User: How can a small protein grip a site that combines a strand's exposed backbone, greasy side chains and charges of both signs? The target is a CheW-like domain-containing protein from Planctopirus, and the design is a 69-residue minibinder.

Target: MNALHSLDALMNPFRSAAPLFTKAVHLPQAVTPEPYAGLLVHHEHMTVAMENFHKDRVDVEVLDRHLEGPILFRKIILRCSTSGVVVQFGLVRFDLRTVSQQVRDEIMAEETPLGRILINHNLLRHVDLNAILELSLGEELAALMEVPAGTTTYGRLATLFCDHQPAVDLLEVSRPLG

Starting binder: GRLIIRLYNVSPKEPEIIRKAIKIALKVAEDYEGDHSGLDIELLPYRPAPNKYYAQVILGNELHIKEIR

Backbone model:
């Protein structure tokens, strides 16, 4: 699947506002600059990577959500617990058909973080890294990350596999690391 | 690669918006350092009308999103 088409599919539910990004460039993993290569080019859950990199716990905040049939879309950020700094933006596409009704009910209750639910049910198997993107931040995301609009940062497209099925497609965007 | 223009909620009977989108895409192509040939215009259905129109211009490994004014 073309990485730019995958990105477009994740952005689609949230197009009623100004664009999240004004430019995206699909990069080969090998040319990803540091420190972003260390932070993004791996197969672990980004919460762990962000906590290790920033030396702080991170909390997940859901900014927006949209449900189209069995497909749940979410717009989220990760914020450092101590510093309060927003360190990651994320777009989530979750195919709820890949999990049991009990798991779906827990997800839709929004009382427990998505990753925790998957781990608690012993469903999360692995993370595939699909693409690295160079991104120019639109006004909303630039404001959230306290940088000028158009500032360049990097992100990744990833897929979480639950019980041998691709269940969650993710865009995970680092704050600019100047 | 091909120059692709993706437009949401734009009718094929709205030639002014489409012409503006083509001008945006050609400007993107002028700055692109790679080769390209051909032009595709994709008019995609999209949920409720947005406040503004945006052209998504895809060329090679790049996606540009520009407001159509």

Advisor: It has to satisfy polar groups while covering nonpolar ones. At the start, the binder's fourth strand and the loop before it pair with the backbone of target Thr22, Ala24 and His26. Its side chains reach target Leu4 and Asp8 on a helix, and Arg15 and Pro19 in a loop. All structures and binding outcomes here are computational estimates, with no measurement behind them. Each variant is compared with the template, the best design so far.

User: What does Glu62Asp do in the binder's fourth strand?

Advisor: Predicted affinity is much lower. Glutamate rests against target Val25, whereas aspartate only grazes it and its neighbours. Binder Asn61 also loses a hydrogen bond to target His26, although new contacts appear elsewhere. The charge is unchanged, so shorter reach or aspartate's poorer fit in strands may be responsible.

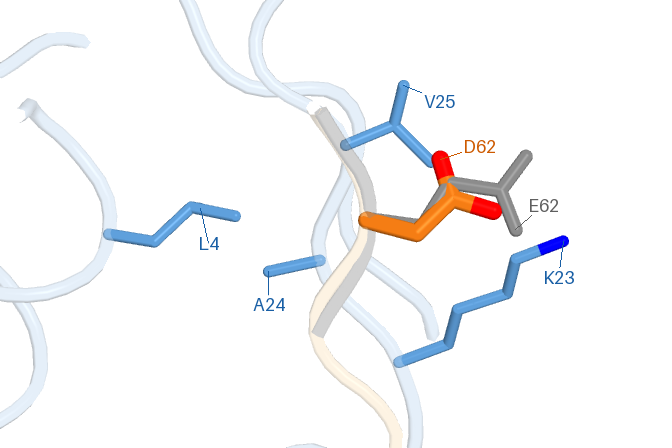
Glu62Asp beside target Lys23 and Val25, with the old side chain gray, the new one orange and target residues blue. Each close-up shows one of several predicted models, with close polar atoms joined by dashes; a bond that most other predictions lack is treated as absent in the text.

User: And Glu62Leu?

Advisor: This gives far lower predicted affinity. Leucine might seem a natural partner for target Val25, but the binder cannot be placed reliably, so no contacts explain the loss.

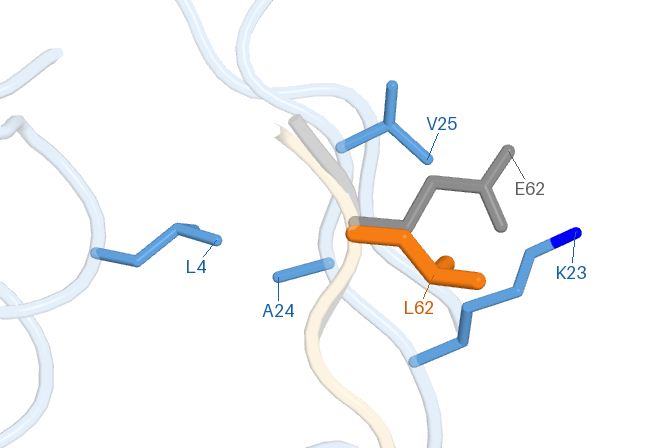
Glu62Leu near target Lys23, Ala24 and Val25.

User: What about His64Met, further along that strand?

Advisor: Predicted affinity is lower. Both side chains lie against target Lys23, and binder Glu62 even gains a salt bridge to that lysine. The contacts leave the decline unexplained.

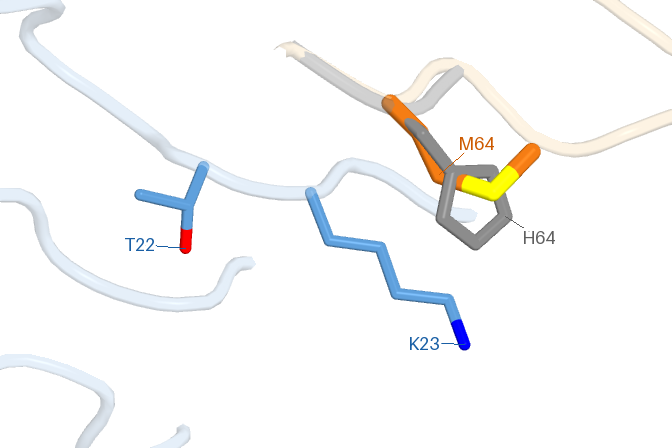
His64Met beside target Thr22 and Lys23.

User: How does Asn61Asp fare in the preceding loop?

Advisor: It lowers predicted affinity. Backbone pairing with target His26 survives, but a further hydrogen bond to that residue's backbone disappears. Asparagine's amide can donate a hydrogen bond and aspartate's carboxylate cannot, which probably accounts for the difference.

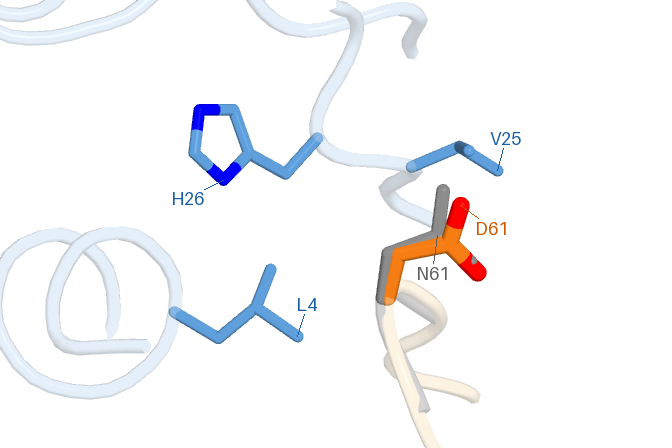
Asn61Asp near target Val25 and His26.

User: What happens with Ile65Glu, in the fourth strand?

Advisor: The variant has much lower predicted affinity. Isoleucine sits against target Pro19 and Thr22. Glutamate keeps the Pro19 contact and backbone pairing, but loses the packing against Thr22. It forms a salt bridge with target Arg15 while approaching negatively charged Asp8, so repulsion and the cost of burying a charge may outweigh the attraction.

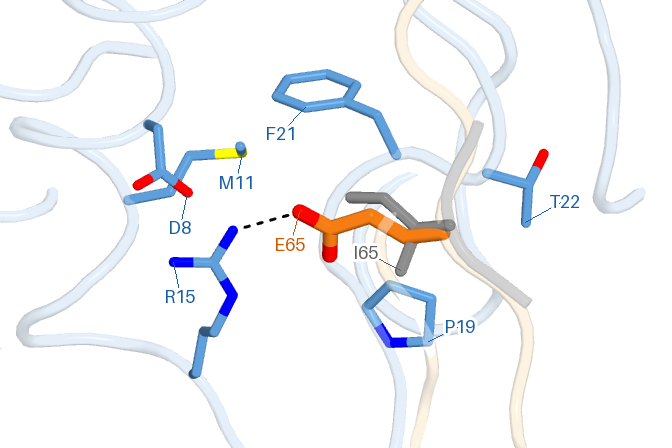
Ile65Glu among target Asp8, Arg15, Pro19 and Thr22.

User: And Leu63Ile/Ile65Gln, on the same strand?

Advisor: Together they lower predicted affinity. Ile63 still touches target Leu4 and adds Phe21. Gln65 keeps target Pro19, trades packing against Thr22 for Phe21, and hydrogen-bonds to Phe21's backbone. Strand pairing persists. Altered shape or added polarity could be the cost, but neither mutation can be blamed individually.

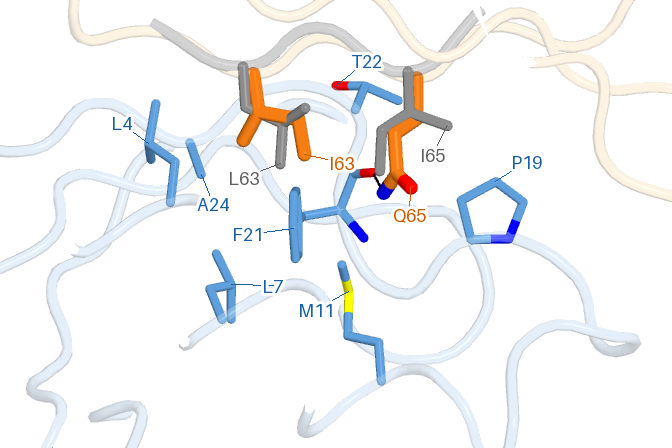
Leu63Ile/Ile65Gln with target Leu4, Pro19, Phe21 and Thr22.

User: What does Tyr46Lys/His64Leu do, across the second and fourth strands?

Advisor: Predicted affinity comes out lower. Tyr46 only brushes target Ser16, and lysine finds no lasting partner. Leu64 lies against target Lys23, as histidine does. These small differences don't reveal which mutation matters.

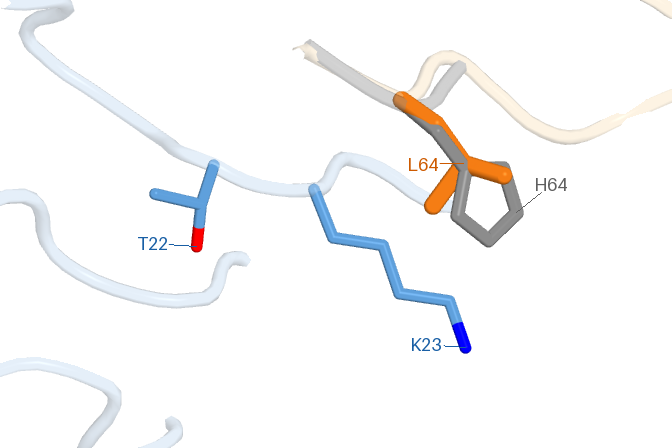
His64Leu next to target Thr22 and Lys23.

User: What about Asn61Trp/Glu62Asn, where the loop meets the fourth strand?

Advisor: Predicted affinity is far lower, and no dependable binding arrangement emerges. The original residues hydrogen-bond to target His26 and touch Val25. A bulky ring beside a shortened side chain may disturb this end of the pairing, though their effects can't be separated.

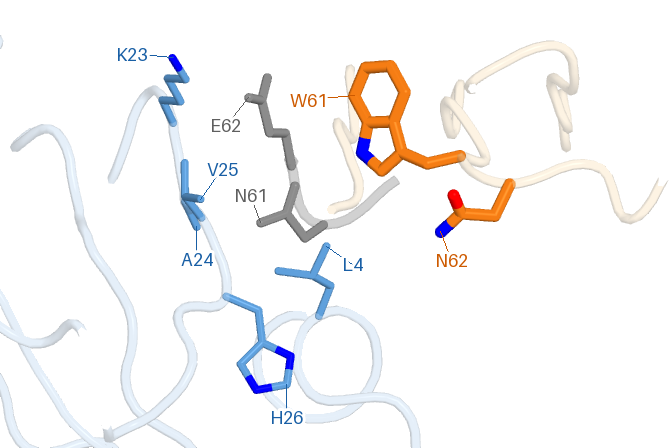
Asn61Trp/Glu62Asn laid onto the template's pose, near target Val25 and His26.

User: And Tyr46Thr alone?

Advisor: Predicted affinity is essentially unchanged. In place of tyrosine's glancing contact with target Ser16, threonine hydrogen-bonds to Asn12 and Arg15. Such bonds may only repay the cost of displacing water. The starting design remains the template.

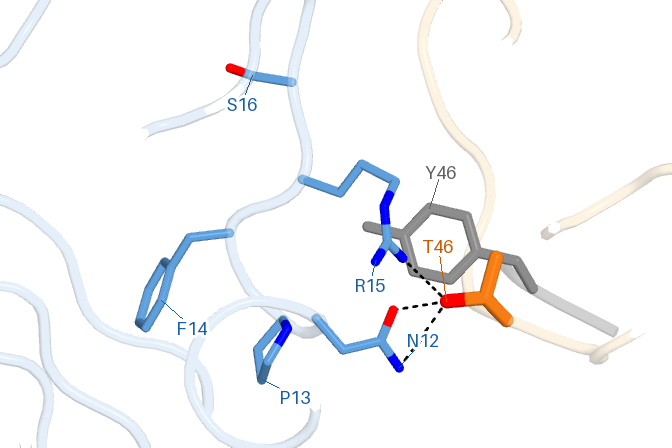
Tyr46Thr near target Asn12, Arg15 and Ser16.

User: How does Tyr8Arg fare, in the loop after the first strand?

Advisor: Predicted affinity is higher, and this variant becomes the template. Tyrosine hydrogen-bonds to target Asp8 and leans on Arg15, while arginine has no stable partner in this model. Binder Glu42 gains a hydrogen bond to target His5. The benefit may be indirect, but the contacts don't settle it.

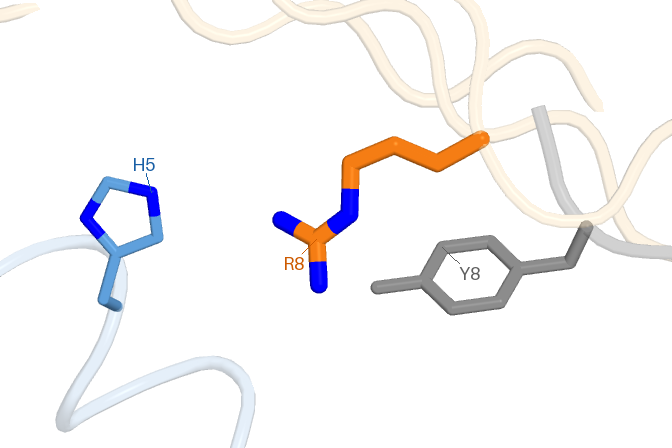
Tyr8Arg with target His5, the old binder laid onto the new pose.

User: What does Leu63Gln do?

Advisor: It gives lower predicted affinity. Glutamine preserves the contact with target Leu4 and the backbone bond to Ala24, but binder Glu42 loses its bond to target His5. A polar amide is probably a poorer neighbour for Leu4 than leucine's hydrocarbon.

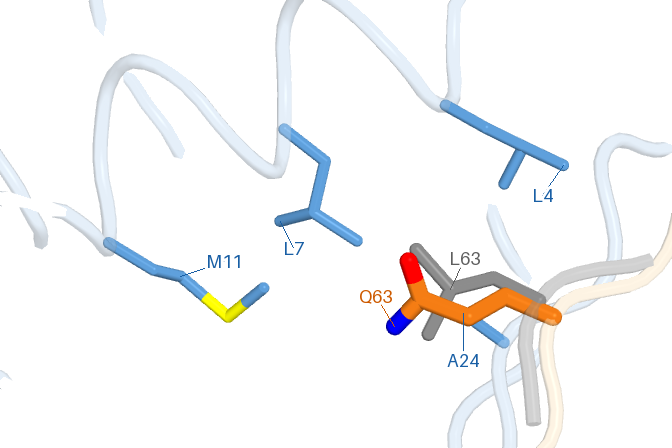
Leu63Gln among target Leu4, Leu7, Met11 and Ala24.

User: And Glu62Asp/Leu63Pro?

Advisor: Here predicted affinity is much lower, with no trustworthy placement of the binder. Proline lacks the backbone NH used in strand pairing, so it may break the link to target Ala24. Glu62Asp is already costly alone in the starting design, so proline need not be the whole cause.

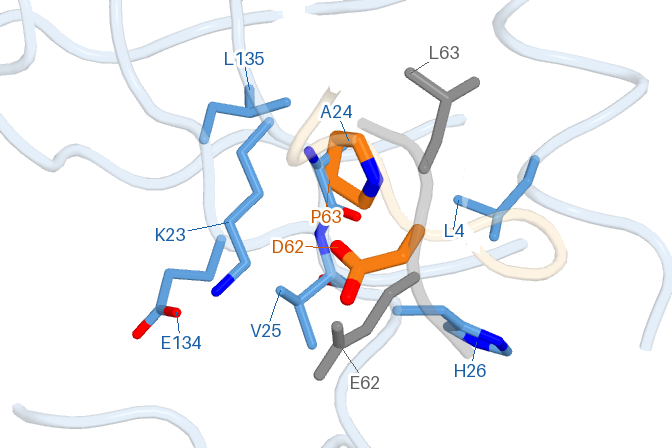
Glu62Asp/Leu63Pro laid onto the template's pose, near target Leu4, Ala24 and Val25.

User: What about Leu63Gly?

Advisor: Far lower predicted affinity follows, and the binder's position becomes uncertain. Glycine removes the side chain that covers target Leu4, and its flexibility probably loosens the strand opposite target Ala24.

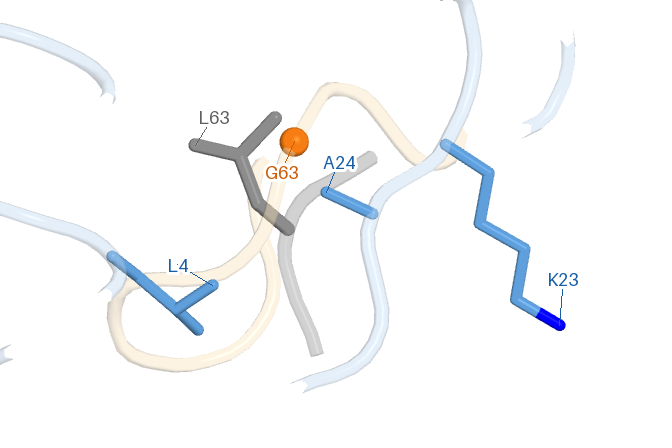
Leu63Gly laid onto the template's pose, beside target Leu4 and Ala24.

User: What happens with Pro48Ala, in the second strand?

Advisor: Predicted affinity is higher, so the mutation joins Tyr8Arg in the template. Proline presses against target Ser16 and Ala17, which alanine only skims. Binder Tyr54 loses a hydrogen bond to the Ala17 backbone, while binder Leu63 gains contact with target Met11. Removing the rigid ring may let the sheet settle better against the helix.

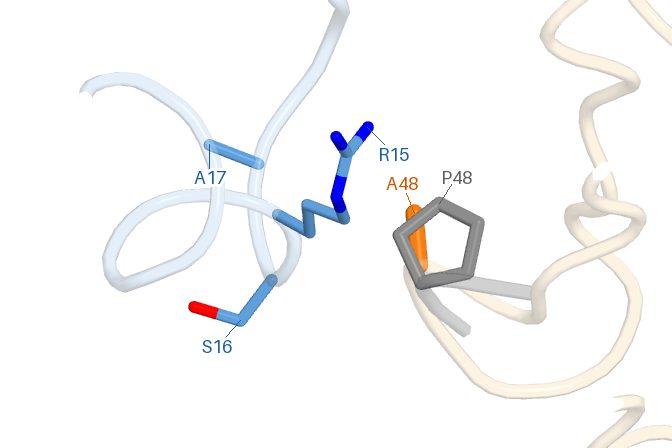
Pro48Ala beside target Arg15, Ser16 and Ala17.

User: How does Glu62Phe fare?

Advisor: Its predicted affinity is lower. The ring keeps the contact with target Val25 and adds Lys23, but binder Leu63 loses target Met11. Given the aspartate and leucine results, this position seems to prefer glutamate's combination of length and charge.

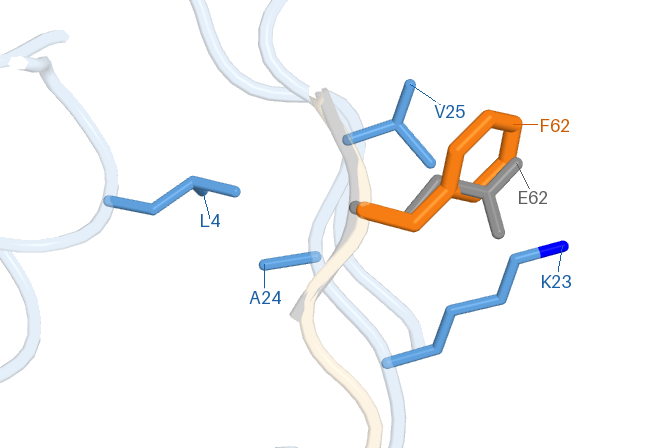
Glu62Phe near target Lys23 and Val25.

User: And Leu63His?

Advisor: Predicted affinity is much lower, and the modelled complex is too uncertain to read. Leucine nestles against target Leu4 and Met11, a greasy patch that probably suits a flat, polar ring poorly.

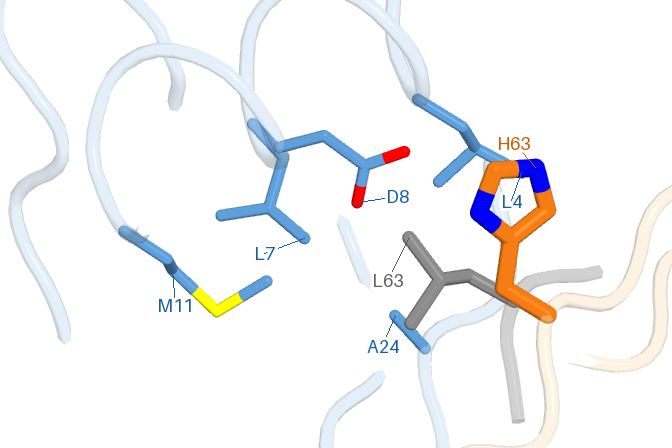
Leu63His among target Leu4, Leu7, Asp8 and Met11.

User: What does Arg6Lys/Arg8Gln do, in the first strand and following loop?

Advisor: The pair gives higher predicted affinity and is carried forward. In the current template, Arg8 has acquired a salt bridge to target Asp8, while Arg6 no longer holds its starting one. Lys6 has no steady partner either, and Gln8 gives up the bridge, only grazing target Asn12 and Arg15. Binder Ala48 now rests on target Ser16. These contacts don't clearly explain the gain, and neither mutation can take sole credit.

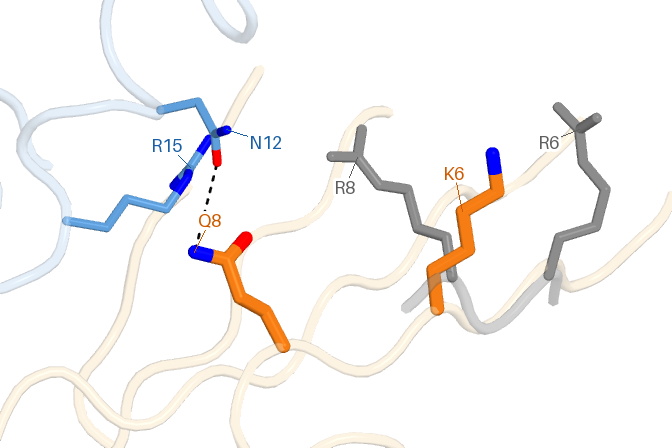
Arg6Lys/Arg8Gln with target Asn12 and Arg15, the old binder laid onto the new pose.

User: Which design is best overall?

Advisor: The one carrying Arg6Lys/Tyr8Gln/Pro48Ala relative to the start. Its predicted affinity is much higher than the starting design's, and its interface is modelled with confidence.

Final binder: GRLIIKLQNVSPKEPEIIRKAIKIALKVAEDYEGDHSGLDIELLPYRAAPNKYYAQVILGNELHIKEIR

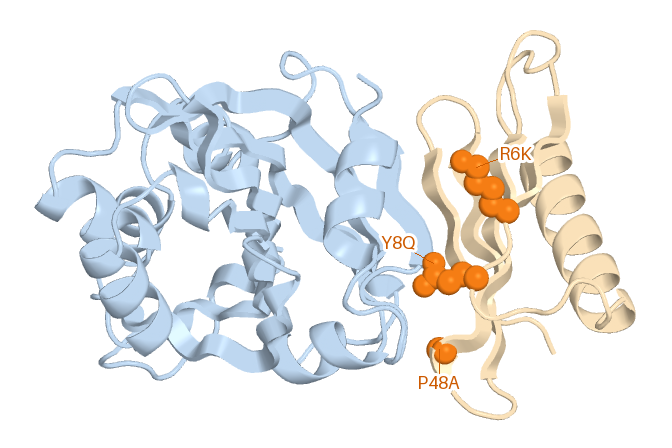
The final complex, with the target pale blue, the binder pale orange and side chains that differ from the start as orange spheres.

User: So what does this target want from a binder?

Advisor: The predictions favor an intact strand pairing, with binder Asn61, Leu63 and Ile65 bonded to the backbone of target His26, Ala24 and Thr22. Among the residues tried, they prefer leucine at 63 against target Leu4 and Met11, and nonpolar isoleucine at 65 against Pro19. They also favor a hydrogen-bond-donating amide at 61, glutamate at 62, and histidine at 64 beside target Lys23.

Around that strand, binder Glu42 meets target His5, Tyr54 meets Pro19, Ile58 meets Leu4, and Gln56 hydrogen-bonds to Asp8 and Arg15, although no variant tests these positions. The predicted gains come from the binder's periphery: alanine at 48, and lysine at 6 together with glutamine at 8. Position 46 accepts tyrosine or threonine.

The predictions argue against polar residues or strand breakers at 63, negative charge at 61 or 65, and shorter or hydrophobic replacements at 62. An extra salt bridge or hydrogen bond is not enough reason to expect higher affinity here.